The surface this nanobody covered on its target, a DUF1801 domain-containing protein from a Planctomycetaceae bacterium, had two parts: a largely polar stretch of loop and short helix, and a helix near the C-terminus that mixed aromatic, small and charged side chains. None of these nanobodies was made or assayed, so the structures and binding effects are all computed predictions.

Target sequence: MPTKKRPVKSAASEQPKRCEHDDSAAVSKYLEETDHPMKSVMESIRSAIVKSDRRITEGIKWNSPSFYLCGWFATMNLRSKESIVLVLHHGAKVKKESRLSETINDPSKLLKWLAADRATITFTSAEDFTKRRKALIAVIKQWADYQFASAQQV

Starting nanobody: QVQLQESGGGSVQAGGSLRLSCVASGSFSKIYSMDWYRQAPGKQRELVAGISFFGNTQYGDFVKGRFTISRDNAKNTVYLQMDSLKPEDTAVYYCAAAIFTRGGRLERYWGHGTQVTVSS

Backbone model:
């Protein structure tokens, strides 16, 4: 059973009943239609994230490929044609009292922290991704554990 | 209040082994993760190993399979088995934990450290 936190969006339409955070087809279509020179790197990042933890699902949020586990926690920023920025977060609003930045183990210093619960990783090439793939997976596994553990608190 | 207490430090010759323990005690809801850090004189504190409540582990690159982190969730205890010790492993080893309080906040706690000395 899906553990959706979002209220049903209100349309009384007969649109197909998709879970917006479990919609790999929408992500695939987005990537096929995107005019970006680093599409293959985007797909590699996508695959690494989804395969890191079987609880992770994906969808389109904020008009961008995004990843979900008990809440949206990662989003691709594709504004630059020369890089892909992966934004790791804990929802749309920064939670200033978070200890997440103090809790994630990142010995290779992969993450650039922007706030207590928000960080970025910038990939500039396929080679750059390949060199840092293992570090990415380690961070995603920890962030996924945090998402799940946080959702279990009352 | 949450307290972390390290034990098991000491002196050993190169090639030897030590086992560190850290026990969390006090009032809390759930331990999210427990970690070991170390700091040698004149160096910055660095991650040795970490383990989440769900068993995901991380190791500093210098460990290279020589150390193993484990935990006993029932005892709120984390262990660091250190094998094939080298003089460069000499440092104060600190336990750290991220813990959900009864109010649901995640807070980070540190132990006072235990000295590990590896002689050549």
């Amino acid at each position: 059973m899906p553990t959706k936190k979002r209220p049903v969006k209100s349309a009384a339409s007969e649109q197909p009943k998709r879970c917006e955070h479990d919609d790999s087809a929408a992500v695939s279509k987005y990537l096929e239609e995107t005019d970006h020179p680093m599409k293959s790197v985007m797909e590699s990042i996508r695959s690494a994230i989804v395969k890191s933890d079987r609880r992770i699902t994906e969808g389109i949020k904020w008009n961008s490929p995004s990843f979900y586990l008990c809440g949206w926690f990662a989003t691709m920023n594709l504004r630059s044609k020369e890089s892909i920025v992966l934004v790791l977060h804990h929802g749309a609003k920064v939670k200033k009292e978070s200890r997440l930045s103090e809790t994630i183990n990142d010995p290779s210093k992969l993450l650039k922290w922007l706030a207590a619960d928000r960080a970025t990783i910038t990939f500039t090439s396929a080679e750059d991704f390949t060199k840092r793939r293992k570090a990415l997976i380690a961070v995603i596994k920890q962030w996924a554990d945090y998402q799940f553990a946080s959702a279990q608190q009352v | 209040q949450v307290q972390l207490q390290e034990s098991g430090g000491g002196s050993v010759q190169a090639g030897g082994s030590l086992r560190l323990s850290c026990v969390a005690s006090g009032s809390f809801s759930k331990i999210y993760s427990m970690d070991w850090y170390r700091q040698a004189p004149g160096k910055q504190r660095e991650l040795v190993a970490g383990i989440s409540f769900f068993g995901n582990t991380q190791y500093g690159d210098f460990v290279k399979g020589r150390f193993t982190i484990s935990r006993d969730n029932a005892k709120n205890t984390v262990y660091l088995q250190m094998d094939s010790l080298k003089p460069e492993d000499t440092a104060v080893y600190y336990c750290a934990a991220a813990i959900f309080t009864r109010g649901g906040r995640l807070e980070r706690y540190w132990g006072h450290g235990t000295q590990v000395t590896v002689s050549s």

Residues are numbered sequentially along each chain, not by an antibody scheme. At each step a script mutated the parent, meaning the best design so far.

## Step 1: Tyr32→Asn and Phe100→Arg

The binder's Tyr32, in CDR1, lay against target Thr103, Asp145, Tyr146 and Ala149 and hydrogen-bonded to the backbone of Gln142 and Tyr146. Its Phe100, in CDR3, covered target Ala149, Ser150 and Gln153. Predicted affinity fell sharply when both were replaced, and the complex could not be modelled reliably. Losing two aromatic rings probably hurt, though neither mutation can be blamed alone.

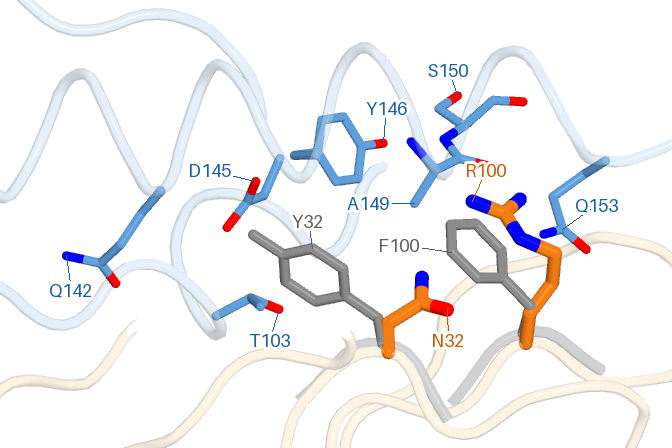
Tyr32→Asn and Phe100→Arg laid onto the parent's pose near target Tyr146 and Ala149, with old side chains gray, new ones orange and target residues blue. In every panel, a dashed line is a polar contact in that particular model; the text follows the consensus of the predictions, so the two can differ.

## Step 2: Tyr32→Trp

Here the same tyrosine, which bridged both parts of the site, became tryptophan. The swap was predicted to be severely damaging and left the binding mode uncertain. Aromatic character alone was apparently insufficient: the indole is bulkier and lacks tyrosine's hydroxyl.

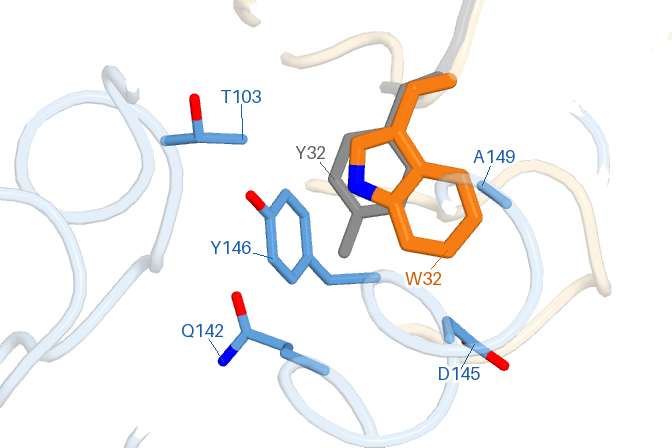
Tyr32→Trp beside target Thr103, Gln142, Asp145 and Tyr146.

## Step 3: Asp35→Thr and Arg105→Leu

In CDR1, Asp35 hydrogen-bonded to target Asn105, while the binder's own Arg105, in CDR3, only grazed target Glu97. With both mutations, predicted affinity rose substantially, and this design became the parent.

Leu105 now rested against Glu97, whereas Thr35 gave up the hydrogen bond. Shedding two charges may have made the binder's surface easier to bury, but the separate contributions are unknown.

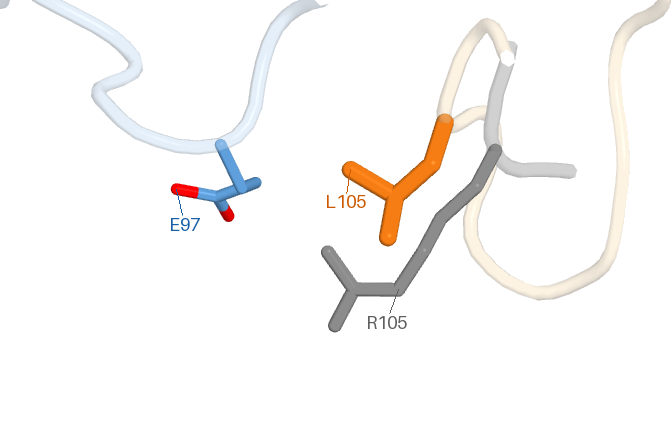
Arg105→Leu beside target Glu97.

## Step 4: Gly50→Arg

Gly50, in CDR2, made only faint contact with target Asn105. Arginine brought a steep fall in predicted affinity. No trustworthy arrangement of the complex emerged, possibly because a long, charged side chain had too little room.

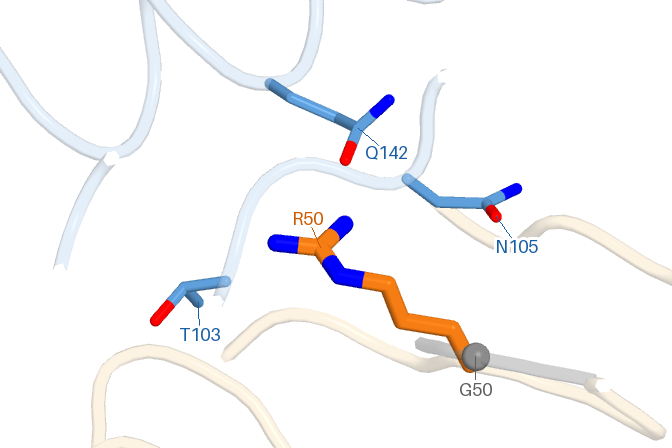
Gly50→Arg near target Thr103, Asn105 and Gln142.

## Step 5: Arg108→Tyr

CDR3's Arg108 leaned on target Glu102 and hydrogen-bonded to its backbone. Tyrosine was predicted to be highly damaging, and the binder could not be placed with confidence. A rigid, neutral ring was probably a poor substitute for a flexible cation beside an acidic residue.

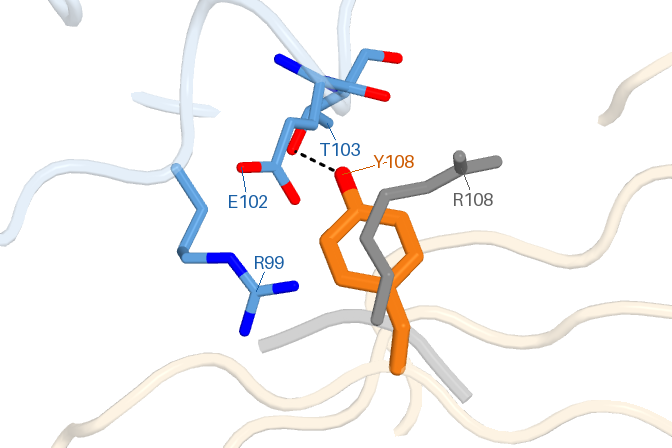
Arg108→Tyr near target Arg99, Glu102 and Thr103.

## Step 6: Arg108→His

The same arginine, with its hold on target Glu102, next became histidine. Predicted affinity fell, though less than with tyrosine. His108 touched target Arg99, Glu102 and Thr103, and hydrogen-bonded to Thr103 instead of the Glu102 backbone. That seemingly could not replace arginine's reach and charge.

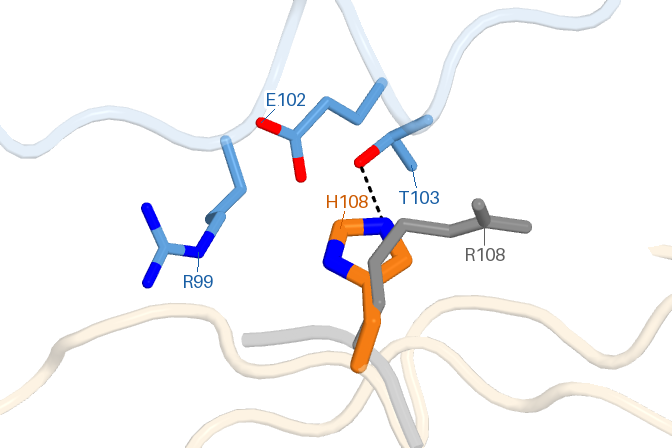
Arg108→His near target Arg99, Glu102 and Thr103.

## Step 7: Ser52→Asn

Ser52, in CDR2, sat against target Asp145 and hydrogen-bonded to it. Asparagine lowered predicted affinity greatly. It still bonded to Asp145, but contacts shifted elsewhere: binder Ser29 lost its bond to target Gln153, and binder Tyr32 switched backbone partners from Gln142 to Tyr146. The larger side chain may have nudged the whole interface.

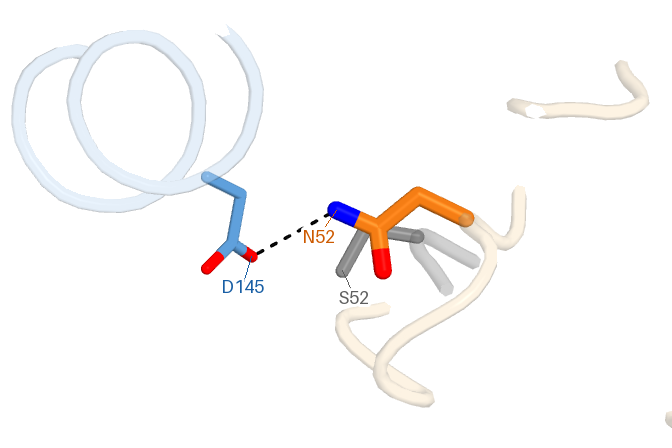
Ser52→Asn beside target Asp145.

## Step 8: Lys30→Arg

CDR1's Lys30 just brushed target Gln152 and Gln153. Arginine was predicted to be advantageous and was carried forward. Arg30 settled against target Ala149 and Gln152, and binder Phe54 also gained contact with Ala149. Since the charge was unchanged, the broad guanidinium group probably helped by offering the helix more surface.

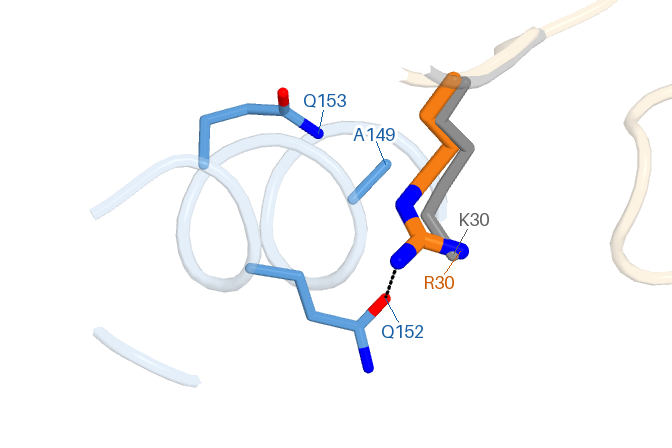
Lys30→Arg near target Ala149, Gln152 and Gln153.

## Step 9: Gly50→Ser

In the new parent, serine replaced the glycine that skimmed target Asn105. Even this small addition caused a large drop in predicted affinity. Ser50 hydrogen-bonded to Asn105, but binder Gln58 lost its own bond to that residue, suggesting that serine displaced a better interaction.

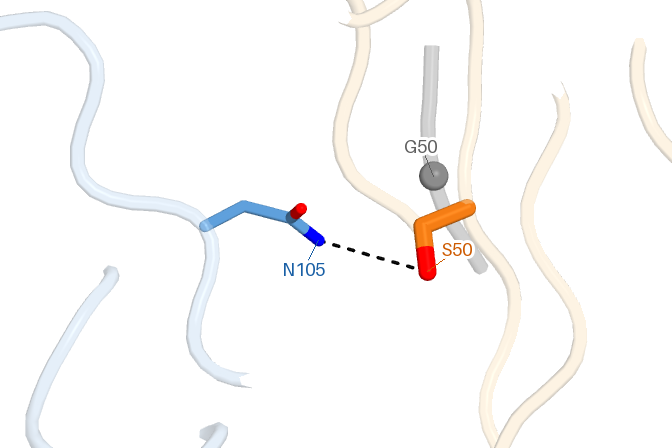
Gly50→Ser beside target Asn105.

## Step 10: Gly50→Arg

Arginine was tried again at the glycine next to target Asn105, now with binder Arg30 present. Once more it was predicted to be very damaging. This time the model showed hydrogen bonds to target Gln142 and the Thr103 backbone, while the binder's framework Leu47 lost contact with target Pro107. Crowding likely outweighed the new bonds.

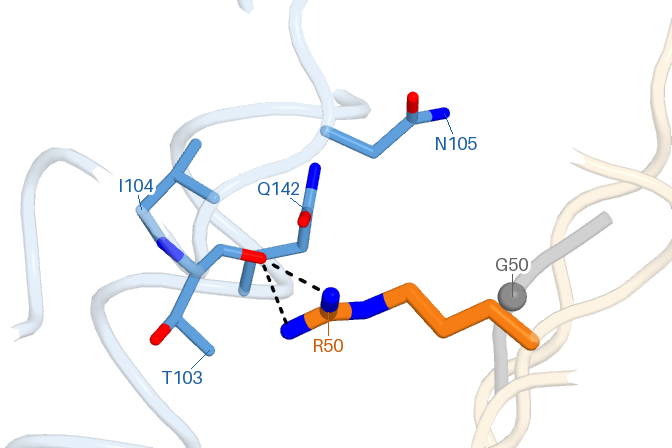
Gly50→Arg among target Thr103, Ile104, Asn105 and Gln142.

## Step 11: Ser33→Tyr and Gly50→Ser

Ser33, in CDR1, lightly touched target Thr103, much as binder Gly50 did Asn105. Enlarging both sent predicted affinity far below the parent's, with no dependable model of the complex. Ser50 had already been harmful alone, so the tyrosine's effect remained unclear.

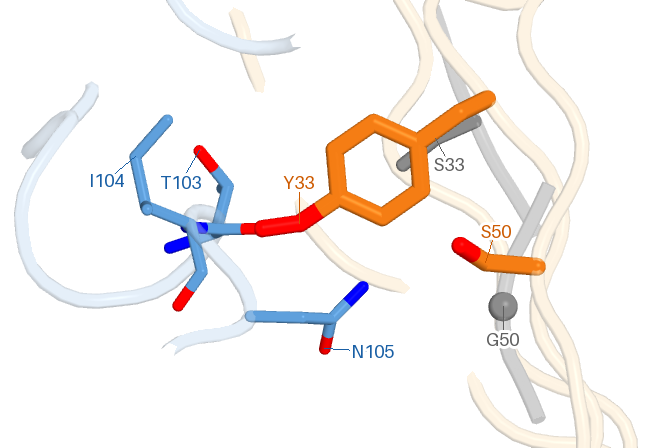
Ser33→Tyr and Gly50→Ser near target Thr103, Ile104 and Asn105.

## Step 12: Leu106→Arg

Leu106, in CDR3, nestled among target Leu100, Thr103 and Tyr146, and its backbone hydrogen-bonded to that of Arg99. Predicted affinity plunged with arginine, and the binder's position became uncertain. The mutation probably forced a charge into a largely hydrophobic spot beside the target's positive Arg99.

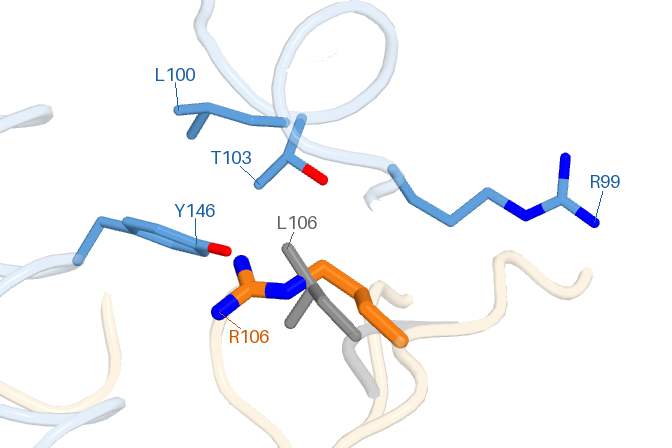
Leu106→Arg among target Arg99, Leu100, Thr103 and Tyr146.

## Step 13: Phe54→Trp

CDR2's Phe54 lay across target Asp145, Phe148 and Ala149. Tryptophan was predicted to be tolerated, with no clear gain, so the parent kept phenylalanine. Trp54 covered the same residues, although binder Arg30 and Ser52 lost packing against Gln152 and Asp145, respectively. Either ring seemed able to serve this patch.

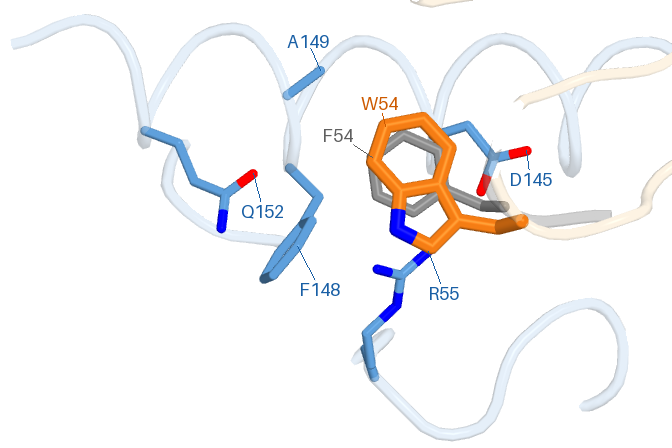
Phe54→Trp near target Asp145, Phe148 and Ala149.

## Step 14: Leu106→Thr

Threonine replaced the leucine tucked against target Leu100, Thr103 and Tyr146. The result was a large loss of predicted affinity. Thr106 hydrogen-bonded to Thr103 and still touched Tyr146, and the backbone of binder Gly104 gained bonds to target Tyr146 and Ser150. However, the Leu100 contact and the backbone bond to Arg99 disappeared, suggesting that leucine's hydrophobic fit mattered more than added polar bonds.

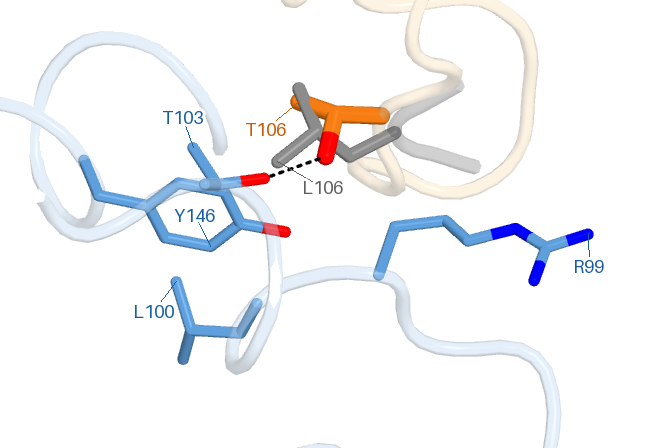
Leu106→Thr among target Arg99, Leu100, Thr103 and Tyr146.

## Step 15: Tyr32→Glu and Ala98→Gly

The parent's Tyr32 contacted target Thr103, Asp145 and Tyr146 and bonded to the Gln142 backbone, while Ala98, in CDR3, also met Thr103. Together the mutations were predicted to be strongly damaging, and no reliable structure resulted. Both removed nonpolar surface, and glutamate may have repelled Asp145, but their effects cannot be separated.

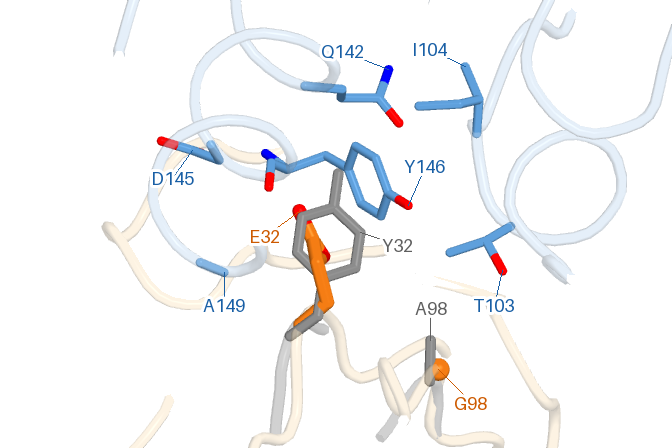
Tyr32→Glu and Ala98→Gly laid onto the parent's pose near target Thr103, Asp145 and Tyr146.

## Step 16: Tyr32→Phe and Ser33→Glu

This pair changed the CDR1 tyrosine bonded to the backbone of target Gln142 and the serine at the edge of target Thr103. Predicted affinity fell heavily, and the new contacts could not be assigned with confidence. The cause could have been the missing tyrosine hydroxyl, a poorly accommodated glutamate, or both.

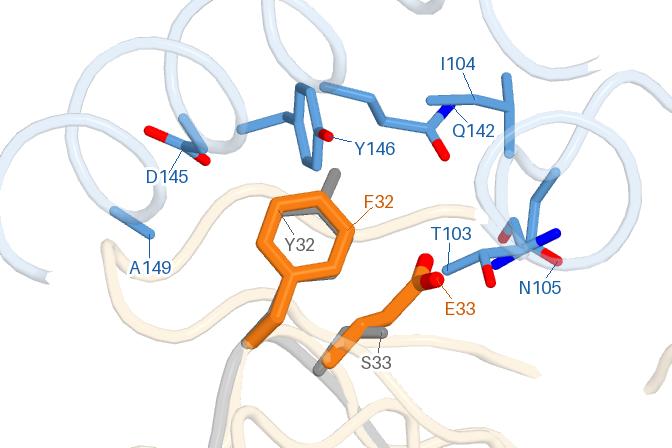
Tyr32→Phe and Ser33→Glu laid onto the parent's pose near target Thr103, Gln142 and Asp145.

## What the predictions favor

The best design came from step 8 and carried Asp35→Thr, Arg105→Leu and Lys30→Arg. Its predicted affinity was far above that of the starting nanobody, and its interface was modelled with confidence.

Final nanobody: QVQLQESGGGSVQAGGSLRLSCVASGSFSRIYSMTWYRQAPGKQRELVAGISFFGNTQYGDFVKGRFTISRDNAKNTVYLQMDSLKPEDTAVYYCAAAIFTRGGLLERYWGHGTQVTVSS

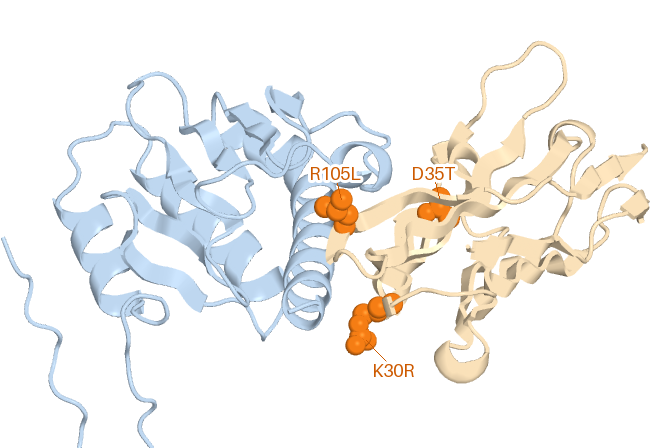
The final complex, with the target pale blue, the binder pale orange and the side chains that differ from the start as orange spheres.

Along the target's C-terminal helix, the predictions favor aromatic binder residues: tyrosine at 32, phenylalanine or tryptophan at 54, and probably Phe100, which was never changed alone. They also prefer arginine to lysine at 30, and a small serine at 52 to bond with target Asp145.

On the other part of the site, they favor a hydrophobic leucine at binder position 106, arginine at 108 beside target Glu102, and Thr35 with Leu105 as a pair. Glycine at 50 appears to leave room for binder Leu47 and Gln58 to engage the loop around target Asn105.

The predictions argue against replacing Tyr32, adding bulk at binder positions 50 or 52, or making 106 polar or charged. They also discourage gaining a hydrogen bond at the expense of contacts that already fit.